A nanobody against a bacterial DUF5615 domain-containing protein

The target is a bacterial DUF5615 domain-containing protein: MRFKLDENLPPDASTLLINNGHDALTIWDQGLQGRPDSQIASVCQEERRTLITLDLDFADIRAYPPDRYAGIVVMRLSNQSRAHVLSTLQRLLPILNKERIENRLWIIDEATVRIHGEGEGGM

The starting binder is a nanobody, numbered sequentially rather than by an antibody scheme: QLQLVESGGGLVQAGGSLRLSCTASGFTYIMGWFRQGPGKEREFVASIYRSDGTTYYADSVKGRFTISRDNAKNTLYLQMNSLKSEDTAVYYCAASDRYIIGDVPLEEYYNYWGKGTRVTVSS

All structures and effects on binding described here are computed predictions, plausible perhaps, but not measured.

1. The binder with R98->E is expected to bind the target less avidly than the working design, which for now is the starting sequence. Binder R98, in the third complementarity-determining loop (CDR3), rests against target T112 and lies close to the positive charge of target R114. Glutamate could in principle turn that repulsion into attraction, yet the mutant has no reliable modelled position on the target. Arginine's packing may be worth more than its charge costs, and R98 stays.

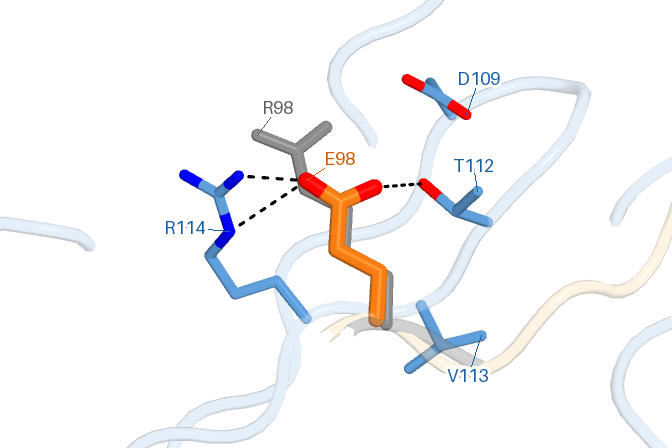
R98->E beside target D109, T112, V113 and R114, with the old side chain in gray, the new one in orange and target residues in blue. Only one of the repeated predictions is pictured each time, with dashes for its possible hydrogen bonds; the description keeps to bonds found in a majority of the models.

2. The Y99->F + G102->V mutant is predicted to bind the target worse. Both CDR3 positions make backbone-to-backbone hydrogen bonds, Y99 with target V113 and G102 with target A111, and Y99 also leans on target I95 and E99. The mutant cannot be placed with confidence. Valine may restrict a backbone shape that glycine allows, or the lost hydroxyl may matter, but the paired change cannot separate these ideas. Neither mutation is kept.

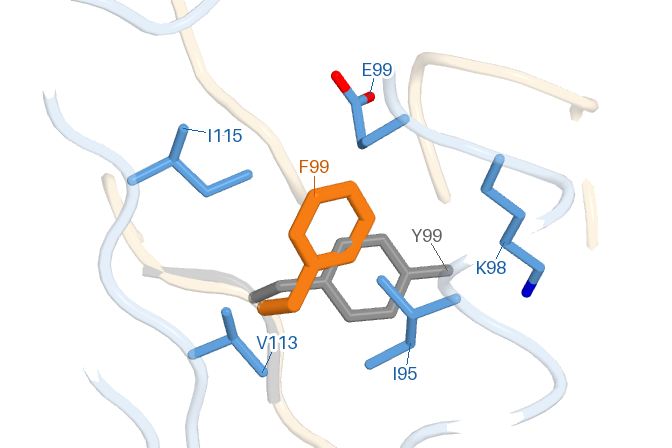
Y99->F with target I95, K98, E99, V113 and I115.

3. If the binder takes on Y29->F, its engagement with the target is predicted to be greatly impaired. Y29, in CDR1, lies against target E99 and I115. Phenylalanine keeps the ring and removes only the hydroxyl, yet no convincing complex emerges. The starting contacts include no hydrogen bond from that hydroxyl, so they do not explain so large a loss in this background. The working design is unchanged.

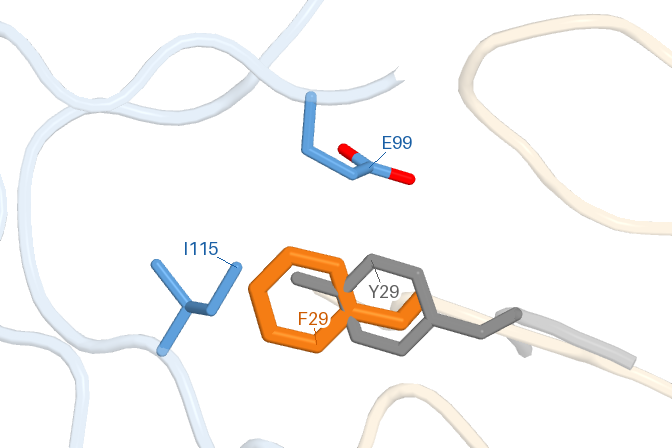
Y29->F next to target E99 and I115.

4. The Y99->H + I101->Y mutant, set against the working design, is a much weaker predicted binder. Binder I101 nestles between R91 and I95 on a target helix and the target stretch from E110 to V113, while its backbone hydrogen-bonds to that of A111. The mutant's placement is uncertain. Tyrosine may be too bulky for that niche, and histidine at 99 may be too polar beside target I95, though neither can be blamed individually. Both are discarded.

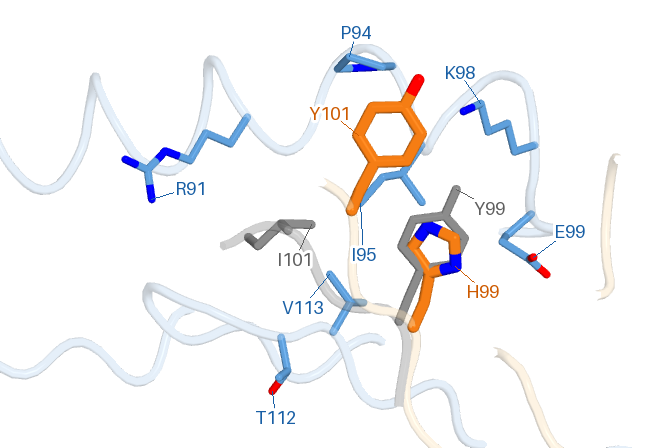
Y99->H + I101->Y laid onto the earlier design's pose, among target R91, P94, I95, K98, E99, T112 and V113.

5. The binder with R98->K is expected to bind less avidly than the working design. Lysine retains the positive charge but replaces arginine's flat guanidinium group with a compact amine. Where R98 meets target T112, the mutant offers no dependable contacts to inspect. Since keeping the charge and reversing it both fare worse, side-chain shape probably matters here, and arginine is retained.

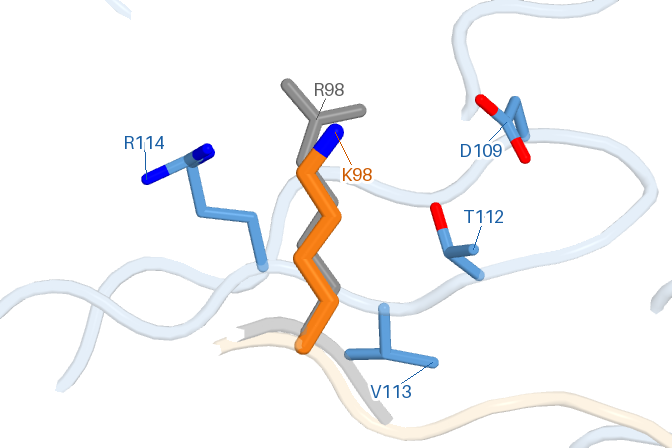
R98->K near target D109, T112, V113 and R114.

6. The I100->F mutant is predicted to bind the target far worse. Binder I100 only grazes target A111 and T112, so its direct contacts hardly account for the result, and the mutant finds no well-defined bound arrangement. However, I100 sits between CDR3 residues that hydrogen-bond to the target backbone. Exchanging its branched side chain for a ring might disturb the shape of that segment. Isoleucine stays.

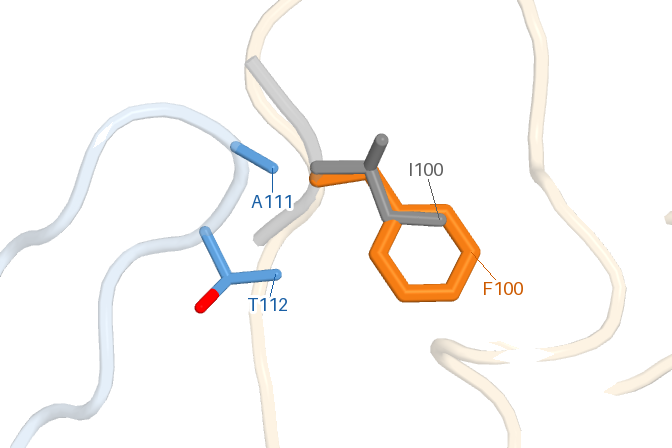
I100->F alongside target A111 and T112.

7. If the binder takes on Y29->R + R98->Y, its engagement with the target is predicted to be roughly preserved. R29 keeps the packing against target E99 and I115 and adds a salt bridge to E99. Y98 still touches target T112 and now also lies against R114, without the like-charge pairing. These attractive-looking contacts bring no net gain, and one mutation could be offsetting the other. The starting sequence remains the working design.

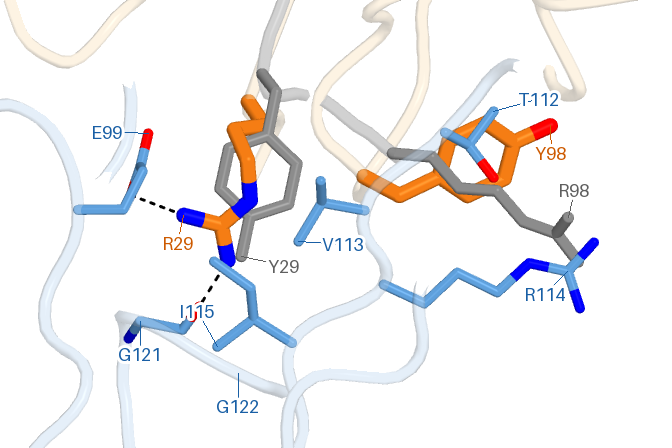
Y29->R + R98->Y with target E99, T112, V113, R114, I115, G121 and G122.

8. The S96->N + R98->E mutant, set against the working design, is a much weaker binder in the prediction. S96, near the start of CDR3, has no persistent contact with the target, while R98 rests on target T112. No trustworthy complex is obtained for the pair. Because R98->E alone costs less, asparagine appears to add a penalty in this combination, perhaps by altering how the loop is supported. Neither is carried forward.

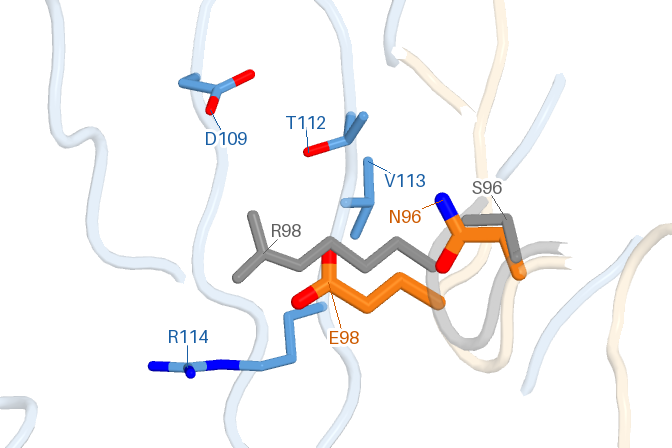
S96->N + R98->E superimposed on the earlier design's pose, with target D109, T112, V113 and R114.

9. The binder with Y29->F + I100->L is expected to bind far less avidly than the working design. The original residues meet target E99 and I115 (Y29) and brush target A111 and T112 (I100), but where their replacements lie is unresolved. Y29->F already causes a large predicted loss by itself in this background, so we learn little about whether leucine's different branching is tolerated at 100. The pair is set aside.

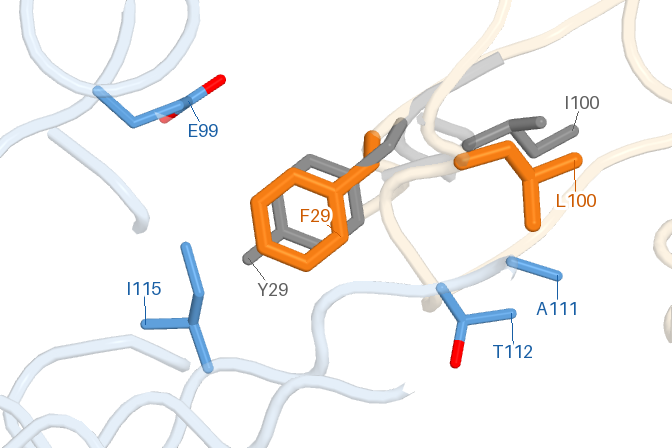
Y29->F + I100->L with target E99, A111, T112 and I115.

10. The I101->E mutant is predicted to bind the target much worse. This single change isolates the isoleucine that fits among target R91, I95 and E110 through V113, and without it the binder has no settled position. Target R91 might look like a partner for glutamate, but I95, A111 and V113 are nonpolar and E110 is acidic. The likely lesson is that burying a charge here costs too much, so I101 is kept.

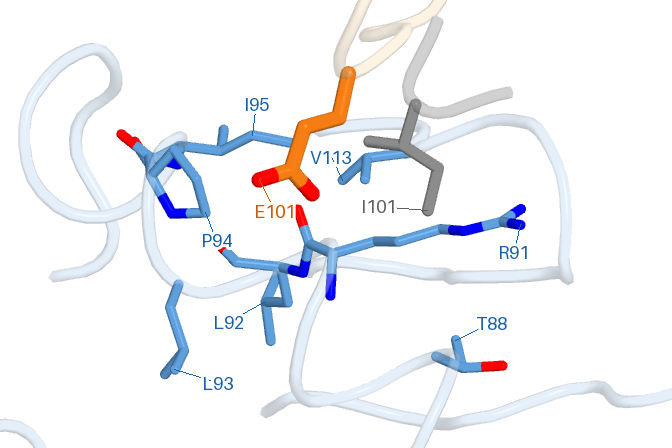
I101->E laid onto the earlier design's pose, with target residues including T88, R91, I95 and V113.

11. If the binder takes on S51->N + I100->R, its engagement with the target is expected to be severely impaired. S51, in CDR2, makes only glancing contact with target K98 and E99, as I100 does with target A111 and T112. Such light contacts do not explain the loss, and the mutant's own are too uncertain to read. Every replacement of I100 so far accompanies a large drop, which suggests a structural role, although S51->N may contribute here. Both are dropped.

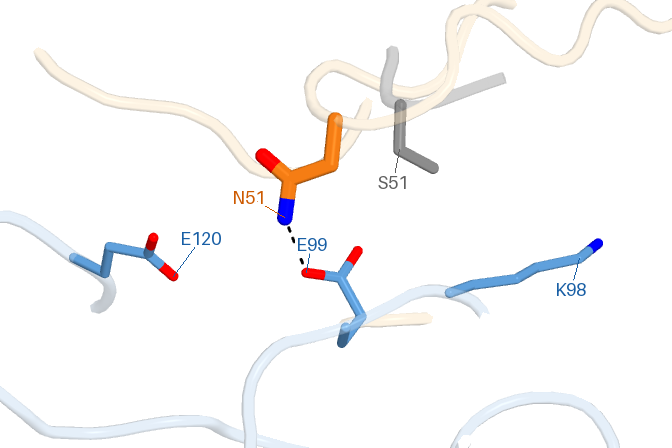
S51->N near target K98, E99 and E120.

12. The Y29->R + G102->F mutant, set against the working design, is a far weaker predicted binder. Y29's packing on target E99 and I115 and G102's backbone bond to target A111 give way to an ill-defined complex. R29 is tolerated in mutant 7, albeit with a different partner, so suspicion leans toward F102. As with valine in mutant 2, a side chain may not suit this point in the loop. The working design stands.

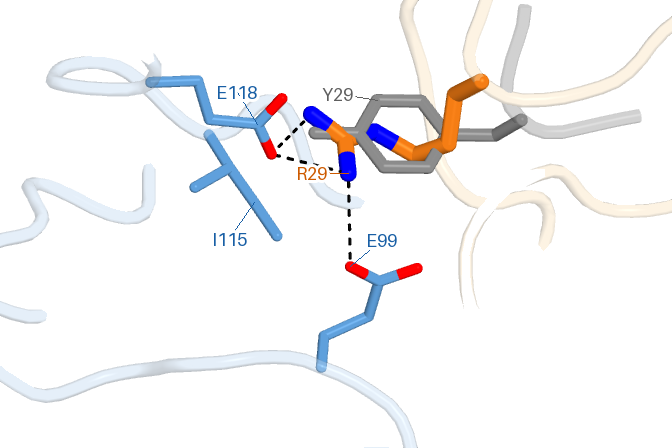
Y29->R beside target E99, I115 and E118.

13. The binder with Y99->V is expected to bind the target far more avidly than the working design. Valine preserves the packing against target I95 and E99 and the backbone hydrogen bond with V113, and it now packs against V113 as well. Valine branches at its beta carbon and favors an extended backbone, which plausibly suits pairing with this target strand. Its compact nonpolar shape may also fit better than the rings of tyrosine, phenylalanine or histidine. This mutant becomes the working design.

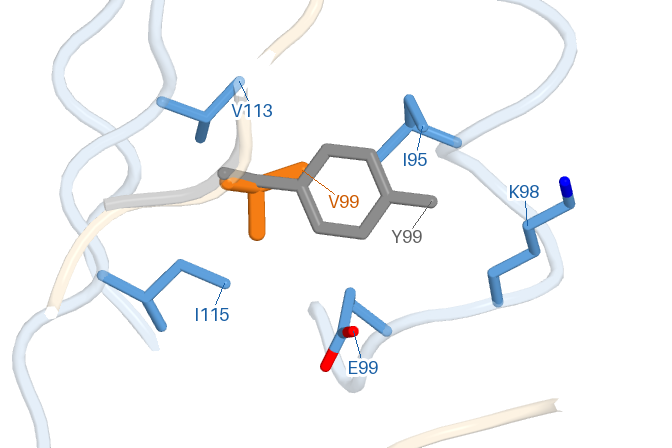
Y99->V among target I95, K98, E99, V113 and I115.

14. The Y29->F + P105->R mutant is predicted to bind the target better. In the working design, now carrying V99, Y29 touches target E99 and I115 and hydrogen-bonds to the backbone of target G121. F29 gives up that bond but packs against E99, I115 and G121, and binder F27 gains contact with target E120. Position 105 in CDR3 has no lasting target contact as either proline or arginine. The contrast with mutant 3 suggests that the effect of F29 depends on context, whether V99, R105 or both, and neither new mutation earns the credit alone. Both join the working design.

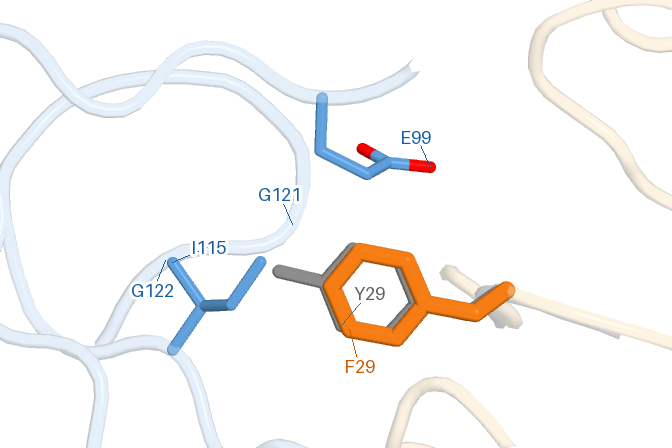
Y29->F with target E99, I115, G121 and G122.

15. If the binder takes on R98->G, its engagement with the target is predicted to be impaired. R98 now lies against both target T112 and R114, despite the like charge, whereas glycine scarcely reaches target V113 and R114. Neighboring binder D97 gains a salt bridge with R114, but this apparently does not repay the lost packing. Taken with the glutamate, lysine and tyrosine mutants, the result suggests that position 98 benefits from a large side chain with a flat face. R98 is retained.

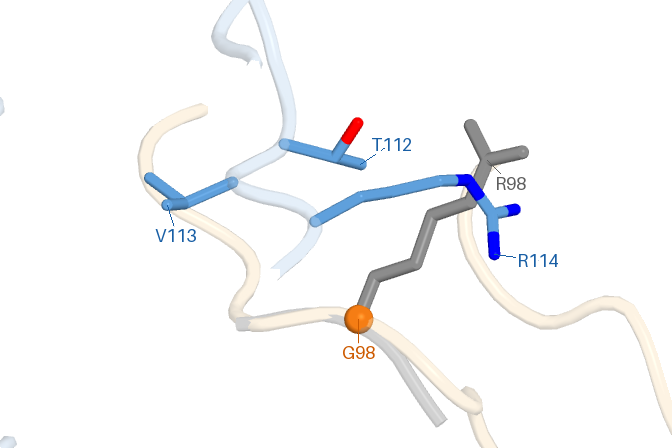
R98->G next to target T112, V113 and R114.

16. The F27->T + R50->P mutant, set against the working design, is a much weaker predicted binder. In CDR1, F27 covers target E120 and G121, which the smaller threonine only skims. In CDR2, R50 forms a salt bridge with target E120, whereas proline makes no stable contact. The hydrogen bond from binder S51 to target E99 also disappears, possibly because proline reshapes the loop. Both mutations remove contacts, so their shares of the loss are unknown, and neither is kept.

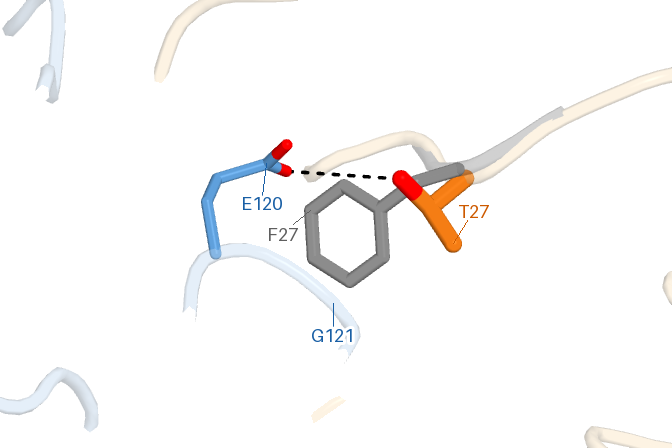
F27->T beside target E120 and G121.

The best design overall carries Y29->F + Y99->V + P105->R, has a confidently modelled interface and is predicted to bind far better than the start. Its sequence is: QLQLVESGGGLVQAGGSLRLSCTASGFTFIMGWFRQGPGKEREFVASIYRSDGTTYYADSVKGRFTISRDNAKNTLYLQMNSLKSEDTAVYYCAASDRVIIGDVRLEEYYNYWGKGTRVTVSS

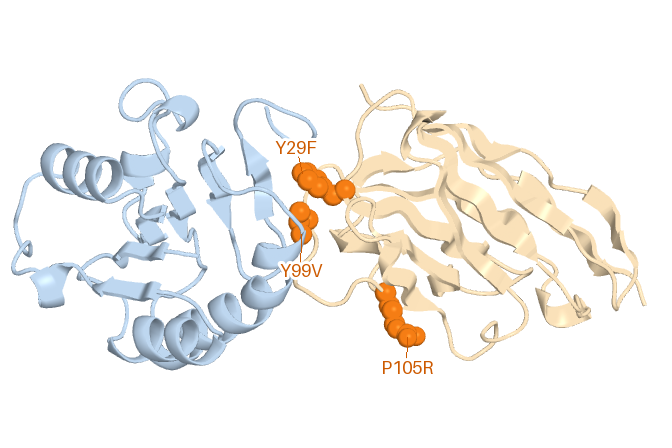
The whole final complex, with the target in pale blue, the binder in pale orange and the side chains from Y29->F + Y99->V + P105->R as orange spheres.

The predictions favor a binder whose CDR3 runs along the target's A111 to V113 segment, held by backbone hydrogen bonds from positions 99, 101 and 102. The clearest preferences are for branched nonpolar side chains: a compact valine at 99 against target I95 and V113, and isoleucine at 101 in the niche beside the helix. Position 98 appears to want a broad side chain over target T112 and R114, even at the price of a like charge. I100 and G102 seem best left alone, perhaps for the sake of loop shape, though G102 is only ever changed alongside another residue.

Around that core, the favored design places binder F27 on target E120 and G121, and binder F29 on target E99, I115 and G121, with F29 supported only in the company of V99 and R105. CDR2 supplies polar partners, with salt bridges from R50 to target E120 and from D52 to target K98, and a hydrogen bond from S51 to target E99. Binder Y109 rests on target A111. The predictions argue against an acidic residue at 101, a phenyl ring at 100, stripping the side chain from 98, or giving up F27 and R50 together. They also caution against trading established packing for a salt bridge that merely looks promising.